User: A lone tryptophan sits in the binding site on this target, a NeuD-family sugar O-acyltransferase (sialic acid O-acetyltransferase) from Arcobacteraceae.

Target: MMNEKKIIILGTGGNCIDILDAINEINLIRQTYKIIGFLDDDISKLGKEYYGIKVLGGLNKAKEFKSTYFVNGIGSPNNFWKKEVILNKLNISLEWFETIIHPTASVSKLATVGKGSVILQNTTIASNVKIGNHVMILPNCVINHDDIIEDYVSITSGVCVSGGVVIKESSYIGSGSTIIGNIIINKNALIGMGSVVLKDVEKNSIVVGNPAKFLKRLNITTI

Starting minibinder: SSLFDEIIELLEANANDELTEDLLQEFQDAKNGVPNEDFDDDFDPDDEDMARAIMAMLMEMFQ

Structure prediction before any mutation:
């Protein structure tokens, strides 16, 4: 028997259940992970089960689990800019964050993927792409050649990123968006669902529409 | 437009965090003619395409 990696999923939202499903599919191909449980700060979730896996407590319990890897399921459109702060409070070394790549994803051998990142079904990562740490890429995305996706970025379902794009830290790309090549989406940007982005997006900005237009500046308080 | 009023109603029913409460206040301010430095200077509440795009974003946020 191969030594299984013990793994805990951070969060219990729908994306976290899809992470559980991806881990189960990995295990069907080759038994790799032993799923210990979920951690979630929502007290109402304590003791609940999702497909036979229990919620063991709040995120602060992560440090109590020895020789255990963590999969980052934290992030929503309502708190996308807070991922780094939330994760830093855990005081868990980056080496203990596991990267989960769904078996149906196509990741170029010429690309790199950082720690604690999640790449779900049927997503394509093309040549010379650099995916950072704690990046979440939902199903059916295309990340084209030479793209740089920085830490804590969330890319939701059905997004097409053209070549040579830089998506800076903690930005959130809404479902079904299309991004033209060779532009920069700056830090803490929110791209609304279904947007067609044709030019650089400024930091702390919300843009929406086709073509995407500036809607407002985020009033982000540093924690 | 009626879509602009629907945006405010959606926010009124669902806002429960820092971002969504801020959005609610700013759309209410825009409806009441209150100046807001964070909004696009050219924001047109009767632009139906923009209103639909905003609605799509909010509906994704509140899933």

How should I read the candidates?

Advisor: No binder here has been made or assayed; structures and binding effects alike are predictions. Each candidate is compared with the parent, the best design so far. The binder has 63 residues, so higher numbers belong to the target.

User: Assume T20L/F39D/M57N is introduced. Is binding predicted to drop?

Advisor: Yes, sharply, and no reliable pose emerges. M57, in the binder's third helix, normally rests against target L190, G192, I206 and V208. Polar asparagine probably suits that greasy patch poorly, though the other swaps may contribute.

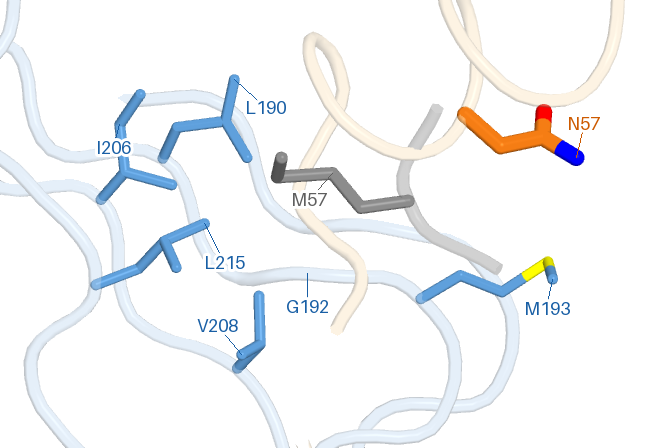
M57N beside target L190, I206 and V208, with the old side chain gray, the new orange and target residues blue. Throughout, dashed lines are the polar contacts of just the one model drawn; a bond that most other predictions lack is treated as absent in the text.

User: Summarise the binding consequence of A53Q.

Advisor: Greatly reduced predicted binding. Third-helix A53 sits against target V208. Glutamine also reaches G209, but binder M50 loses target L215, suggesting that a longer side chain here displaces its neighbours.

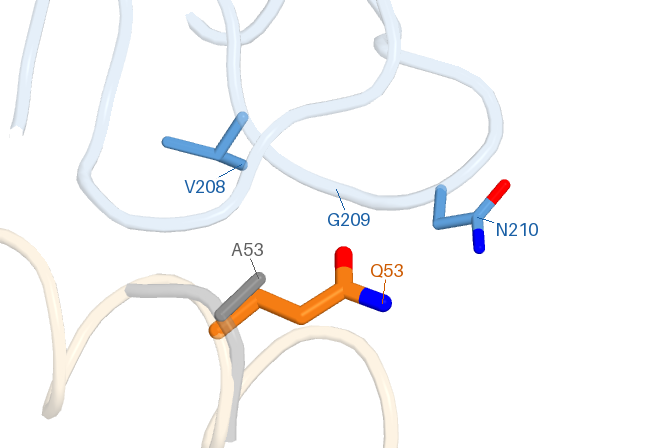
A53Q near target V208, G209 and N210.

User: Is D40S/M50F harmful or helpful to the complex?

Advisor: Helpful, by prediction, and it becomes the parent. Loop residue S40 keeps the backbone hydrogen bond to target L215 and now nestles against it too. Third-helix F50 retains V208 and L215 and adds K213, which also gains a salt bridge to binder D47, while D38 loses its hydrogen bond to N219. The aromatic ring plausibly covers these target strands better, but neither swap is isolated.

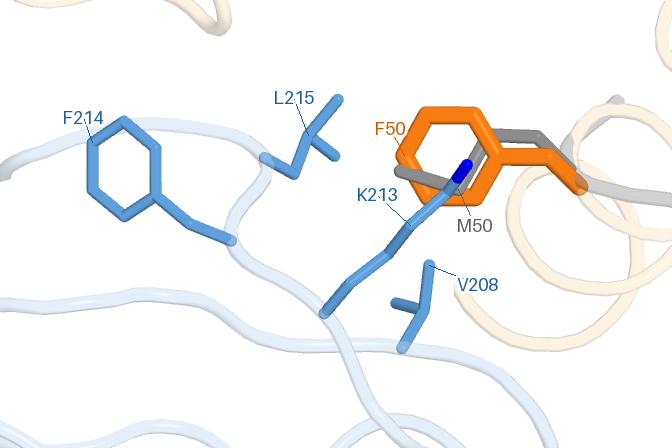
M50F with target V208, K213 and L215.

User: Does N16H cost us anything in binding?

Advisor: No, predicted binding holds about level, and the parent stays. Either loop side chain only grazes target N78, and a new contact between binder D38 and R217 brings no evident benefit.

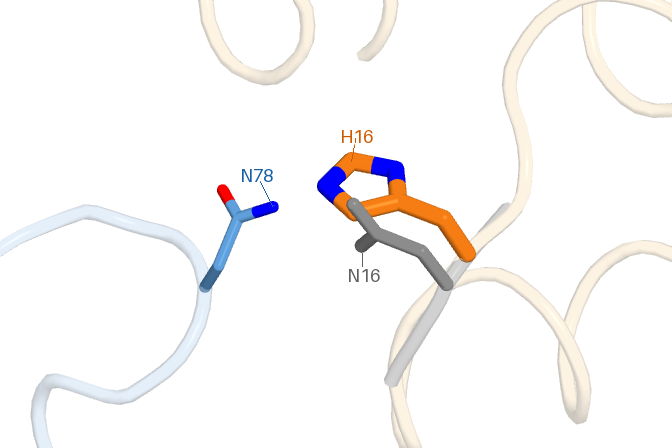
N16H beside target N78.

User: After L19E/A56G/M57V, does binding go down?

Advisor: Yes, predicted binding falls steeply, with no dependable pose. In the parent, second-helix L19 lies against target W81 and L218, while A56 brushes M193. A charge beside the tryptophan, a helix-loosening glycine and a shorter side chain at 57 could each hurt.

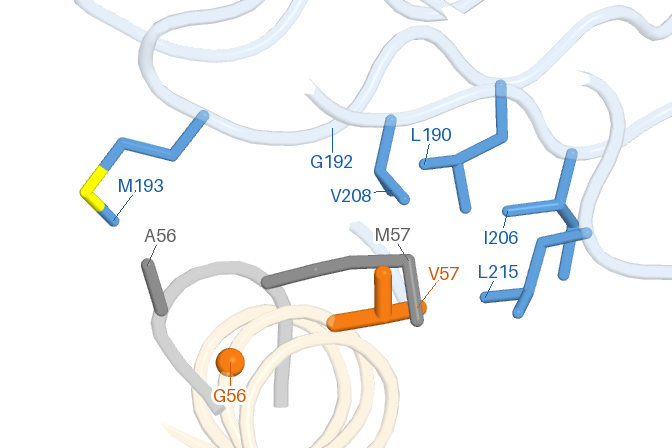
M57V and A56G near target L190, M193, I206 and V208.

User: Is binding better after E60K/F62I, or not?

Advisor: No, it is predicted to be worse. Third-helix E60 hydrogen-bonds to target S175, including its backbone. Lysine cannot accept such bonds and only skims P77 and M193, while binder F50, A53 and M57 each lose packing. Position 62 has no stable contact either way, so E60K is the likelier cause.

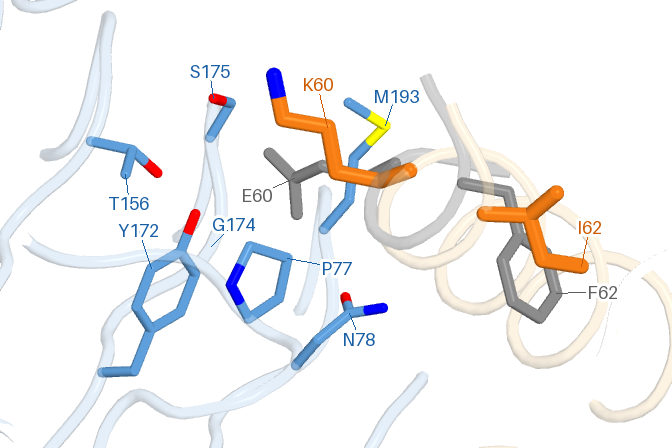
E60K and F62I with target P77, S175 and M193.

User: Suppose we introduce E60S/M61I. Is binding predicted to drop?

Advisor: Yes, it is. Serine still touches target M193 but loses the S175 bonds, presumably lacking the reach. Isoleucine at 61 keeps the P77 contact. Binder D22 gains a salt bridge to K216, apparently too little to compensate.

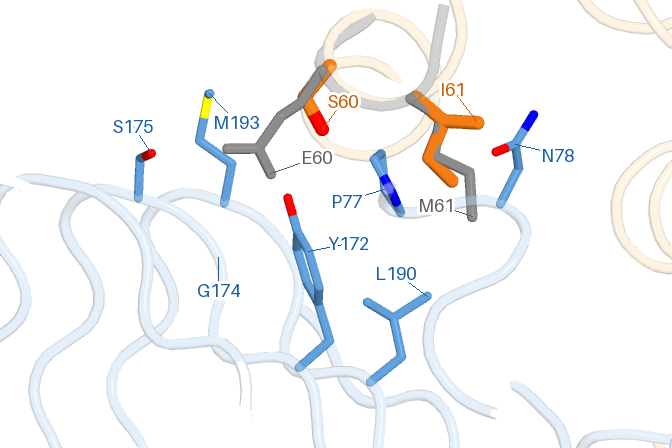
E60S and M61I near target P77, S175 and M193.

User: Sum up what N16G/F39Y/I54L does to binding.

Advisor: Much weaker predicted binding, without a trustworthy pose. The parent's loop residue F39 and third-helix I54 both meet target L215. An added hydroxyl or different branching might disturb that packing, and glycine may loosen the loop at 16, but these effects cannot be separated.

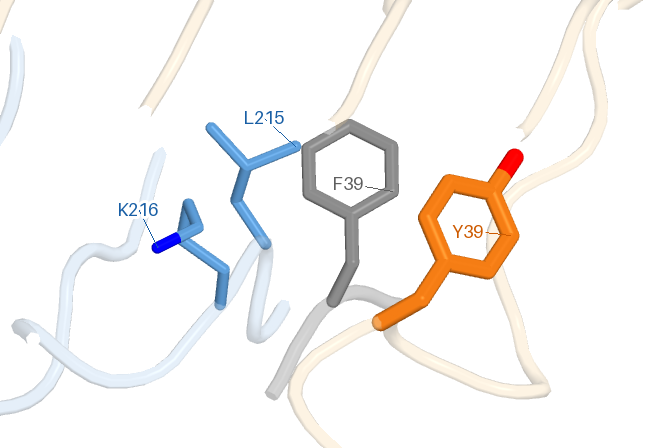
F39Y beside target L215 and K216.

User: Does F39L harm or help the complex?

Advisor: It is predicted to help, and is carried forward. Leucine makes only glancing contact with target L215 and K216, where phenylalanine sits snugly, yet binder F27 and F43 now reach L215. Removing the ring seems to let them close in.

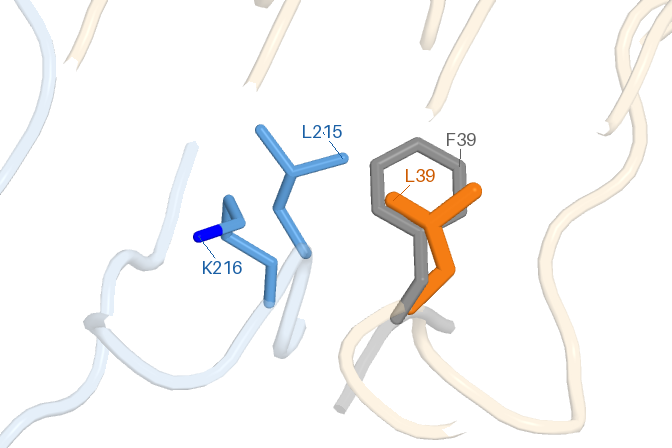
F39L beside target L215 and K216.

User: Is there a binding cost to L19M/S40Y/E60I?

Advisor: Yes, a large predicted one, leaving the pose uncertain. Isoleucine cannot reproduce E60's hydrogen bonds to target S175, tyrosine may crowd the backbone pairing with L215, and methionine could fit differently against W81. Any might be responsible.

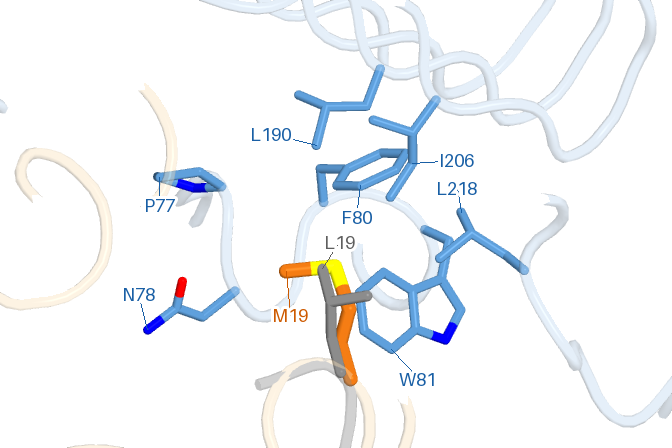
L19M near target W81 and L218.

User: With L23N/A56M, does binding go down?

Advisor: Yes, far down in the prediction, and no convincing complex forms. Second-helix L23 normally leans on target K216, and A56 scarcely meets M193. Lost hydrophobic packing or extra bulk could explain it.

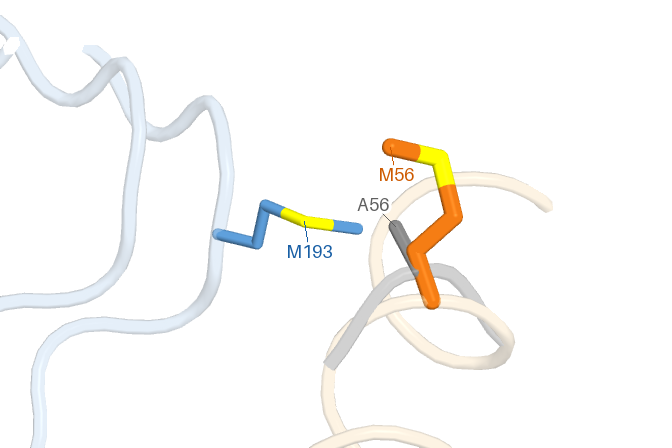
A56M beside target M193.

User: Is binding better after S40D/A53G?

Advisor: No, it is modelled as worse. D40 keeps target F214 but loses L215, including the backbone bond. G53 barely reaches V208, and binder E18 loses its salt bridge to K82. The starting design makes that backbone bond with D40, so aspartate alone need not break it.

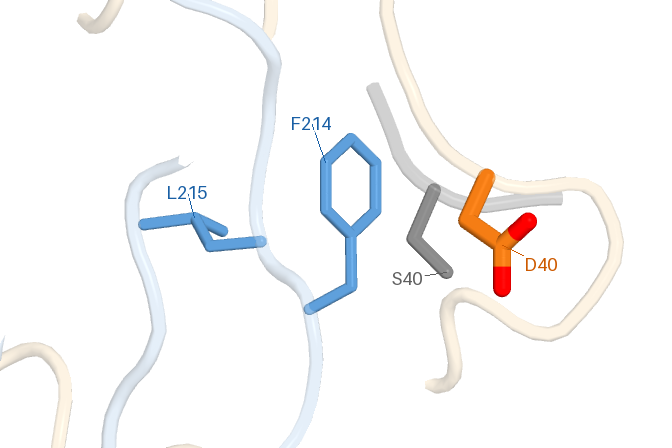
S40D with target F214 and L215.

User: Assume D5E/D22E is introduced. Should binding drop?

Advisor: No, it is predicted to stay roughly level, so the parent stands. First-helix position 5 makes no lasting target contact. The longer E22 forms a salt bridge with target K216, perhaps worth little because binder E26 already pairs with that lysine.

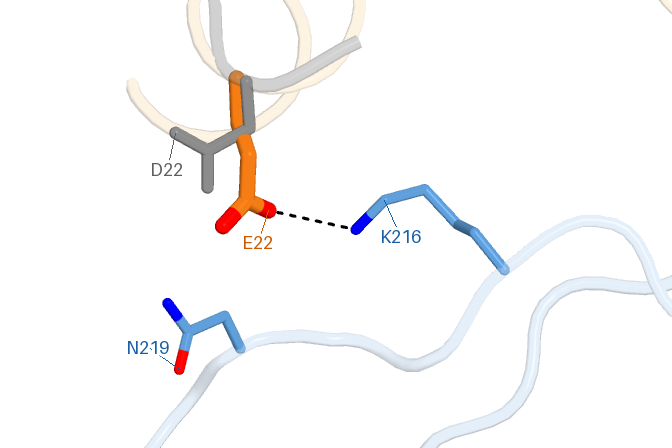
D22E near target K216 and N219.

User: Summarise the effect of V34I/A53G/I54V.

Advisor: Reduced predicted binding. Loop position 34 stays off the interface, G53 loosens from target V208, and V54 still meets L215. Binder F43 loses L215, D38 its backbone bond to R217, and E18 its bridge to K82. Trimming the third helix may shift the whole binder.

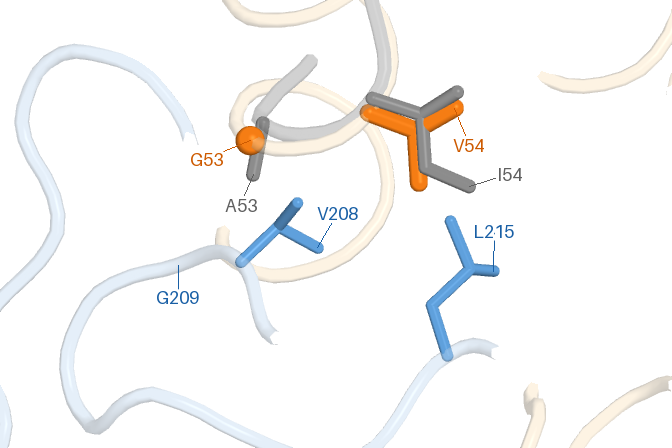
I54V and A53G with target V208, G209 and L215.

User: Is E21L/L23I/E26D harmful or helpful?

Advisor: Helpful in the prediction, making this the new parent. All three lie in the second helix. Position 23 moves from target K216 to hydrophobic I206, D26 preserves the K216 salt bridge, and position 21 has no persistent contact. Binder E18 gains I220 and T221, including a hydrogen bond to the T221 backbone, while L19 releases L218. The helix seems to settle more favorably, though no single swap can take the credit.

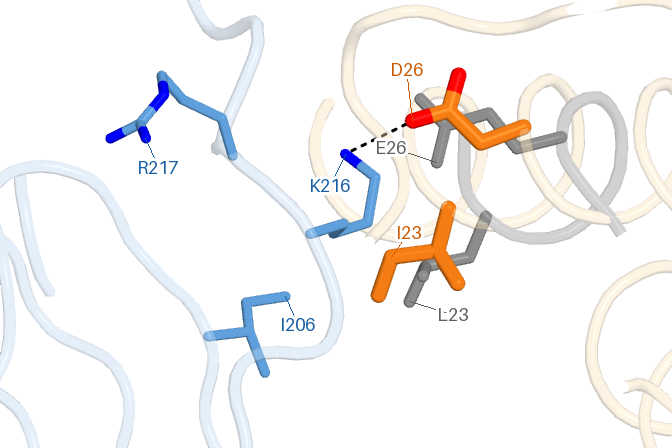
E26D and L23I near target I206, K216 and R217.

User: Does T20S/A53G/I54V cost any binding?

Advisor: Yes, binding is expected to weaken. Position 20 remains out of steady contact and V54 keeps target L215, but G53 again slackens against V208. Binder I23 also loses I206, and D22 its hydrogen bond to N219. Every candidate containing A53G fares worse, which implicates the missing methyl without isolating it.

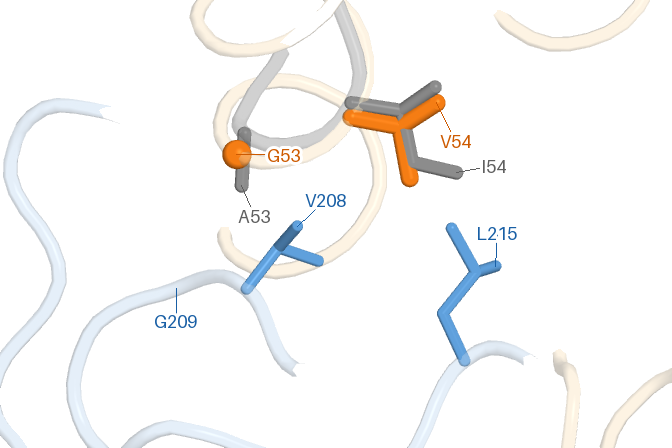
I54V and A53G beside target V208, G209 and L215.

User: Which design is best overall?

Advisor: The one carrying E21L/L23I/E26D/F39L/D40S/M50F, predicted to bind far better than the start, with a confidently modelled interface.

Final sequence: SSLFDEIIELLEANANDELTLDILQDFQDAKNGVPNEDLSDDFDPDDEDFARAIMAMLMEMFQ

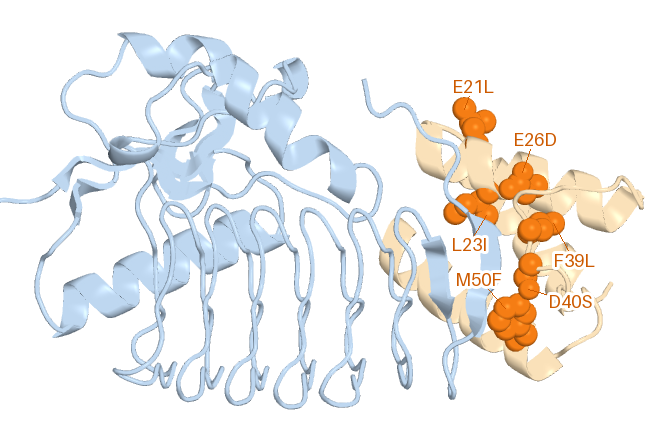
The final complex, with the target pale blue, the binder pale orange and side chains that differ from the start as orange spheres.

User: What does this target want from a binder?

Advisor: The predictions favor hydrophobic cover over target I206, V208 and L215, supplied by binder I23, F27, F43, F50, I54 and M57, with L19 against W81. Size matters: alanine suits position 53, and leucine outperforms phenylalanine at 39.

Around that core, they favor backbone pairing from binder D38 and S40 to target R217 and L215, glutamate at 60 to reach S175, and acidic side chains at 18, 22 and 26 facing K82 and K216.

Avoid glutamine at 53, and probably glycine. Replacing E60 or shortening M57 also looks unfavorable, although that evidence comes only from combined swaps.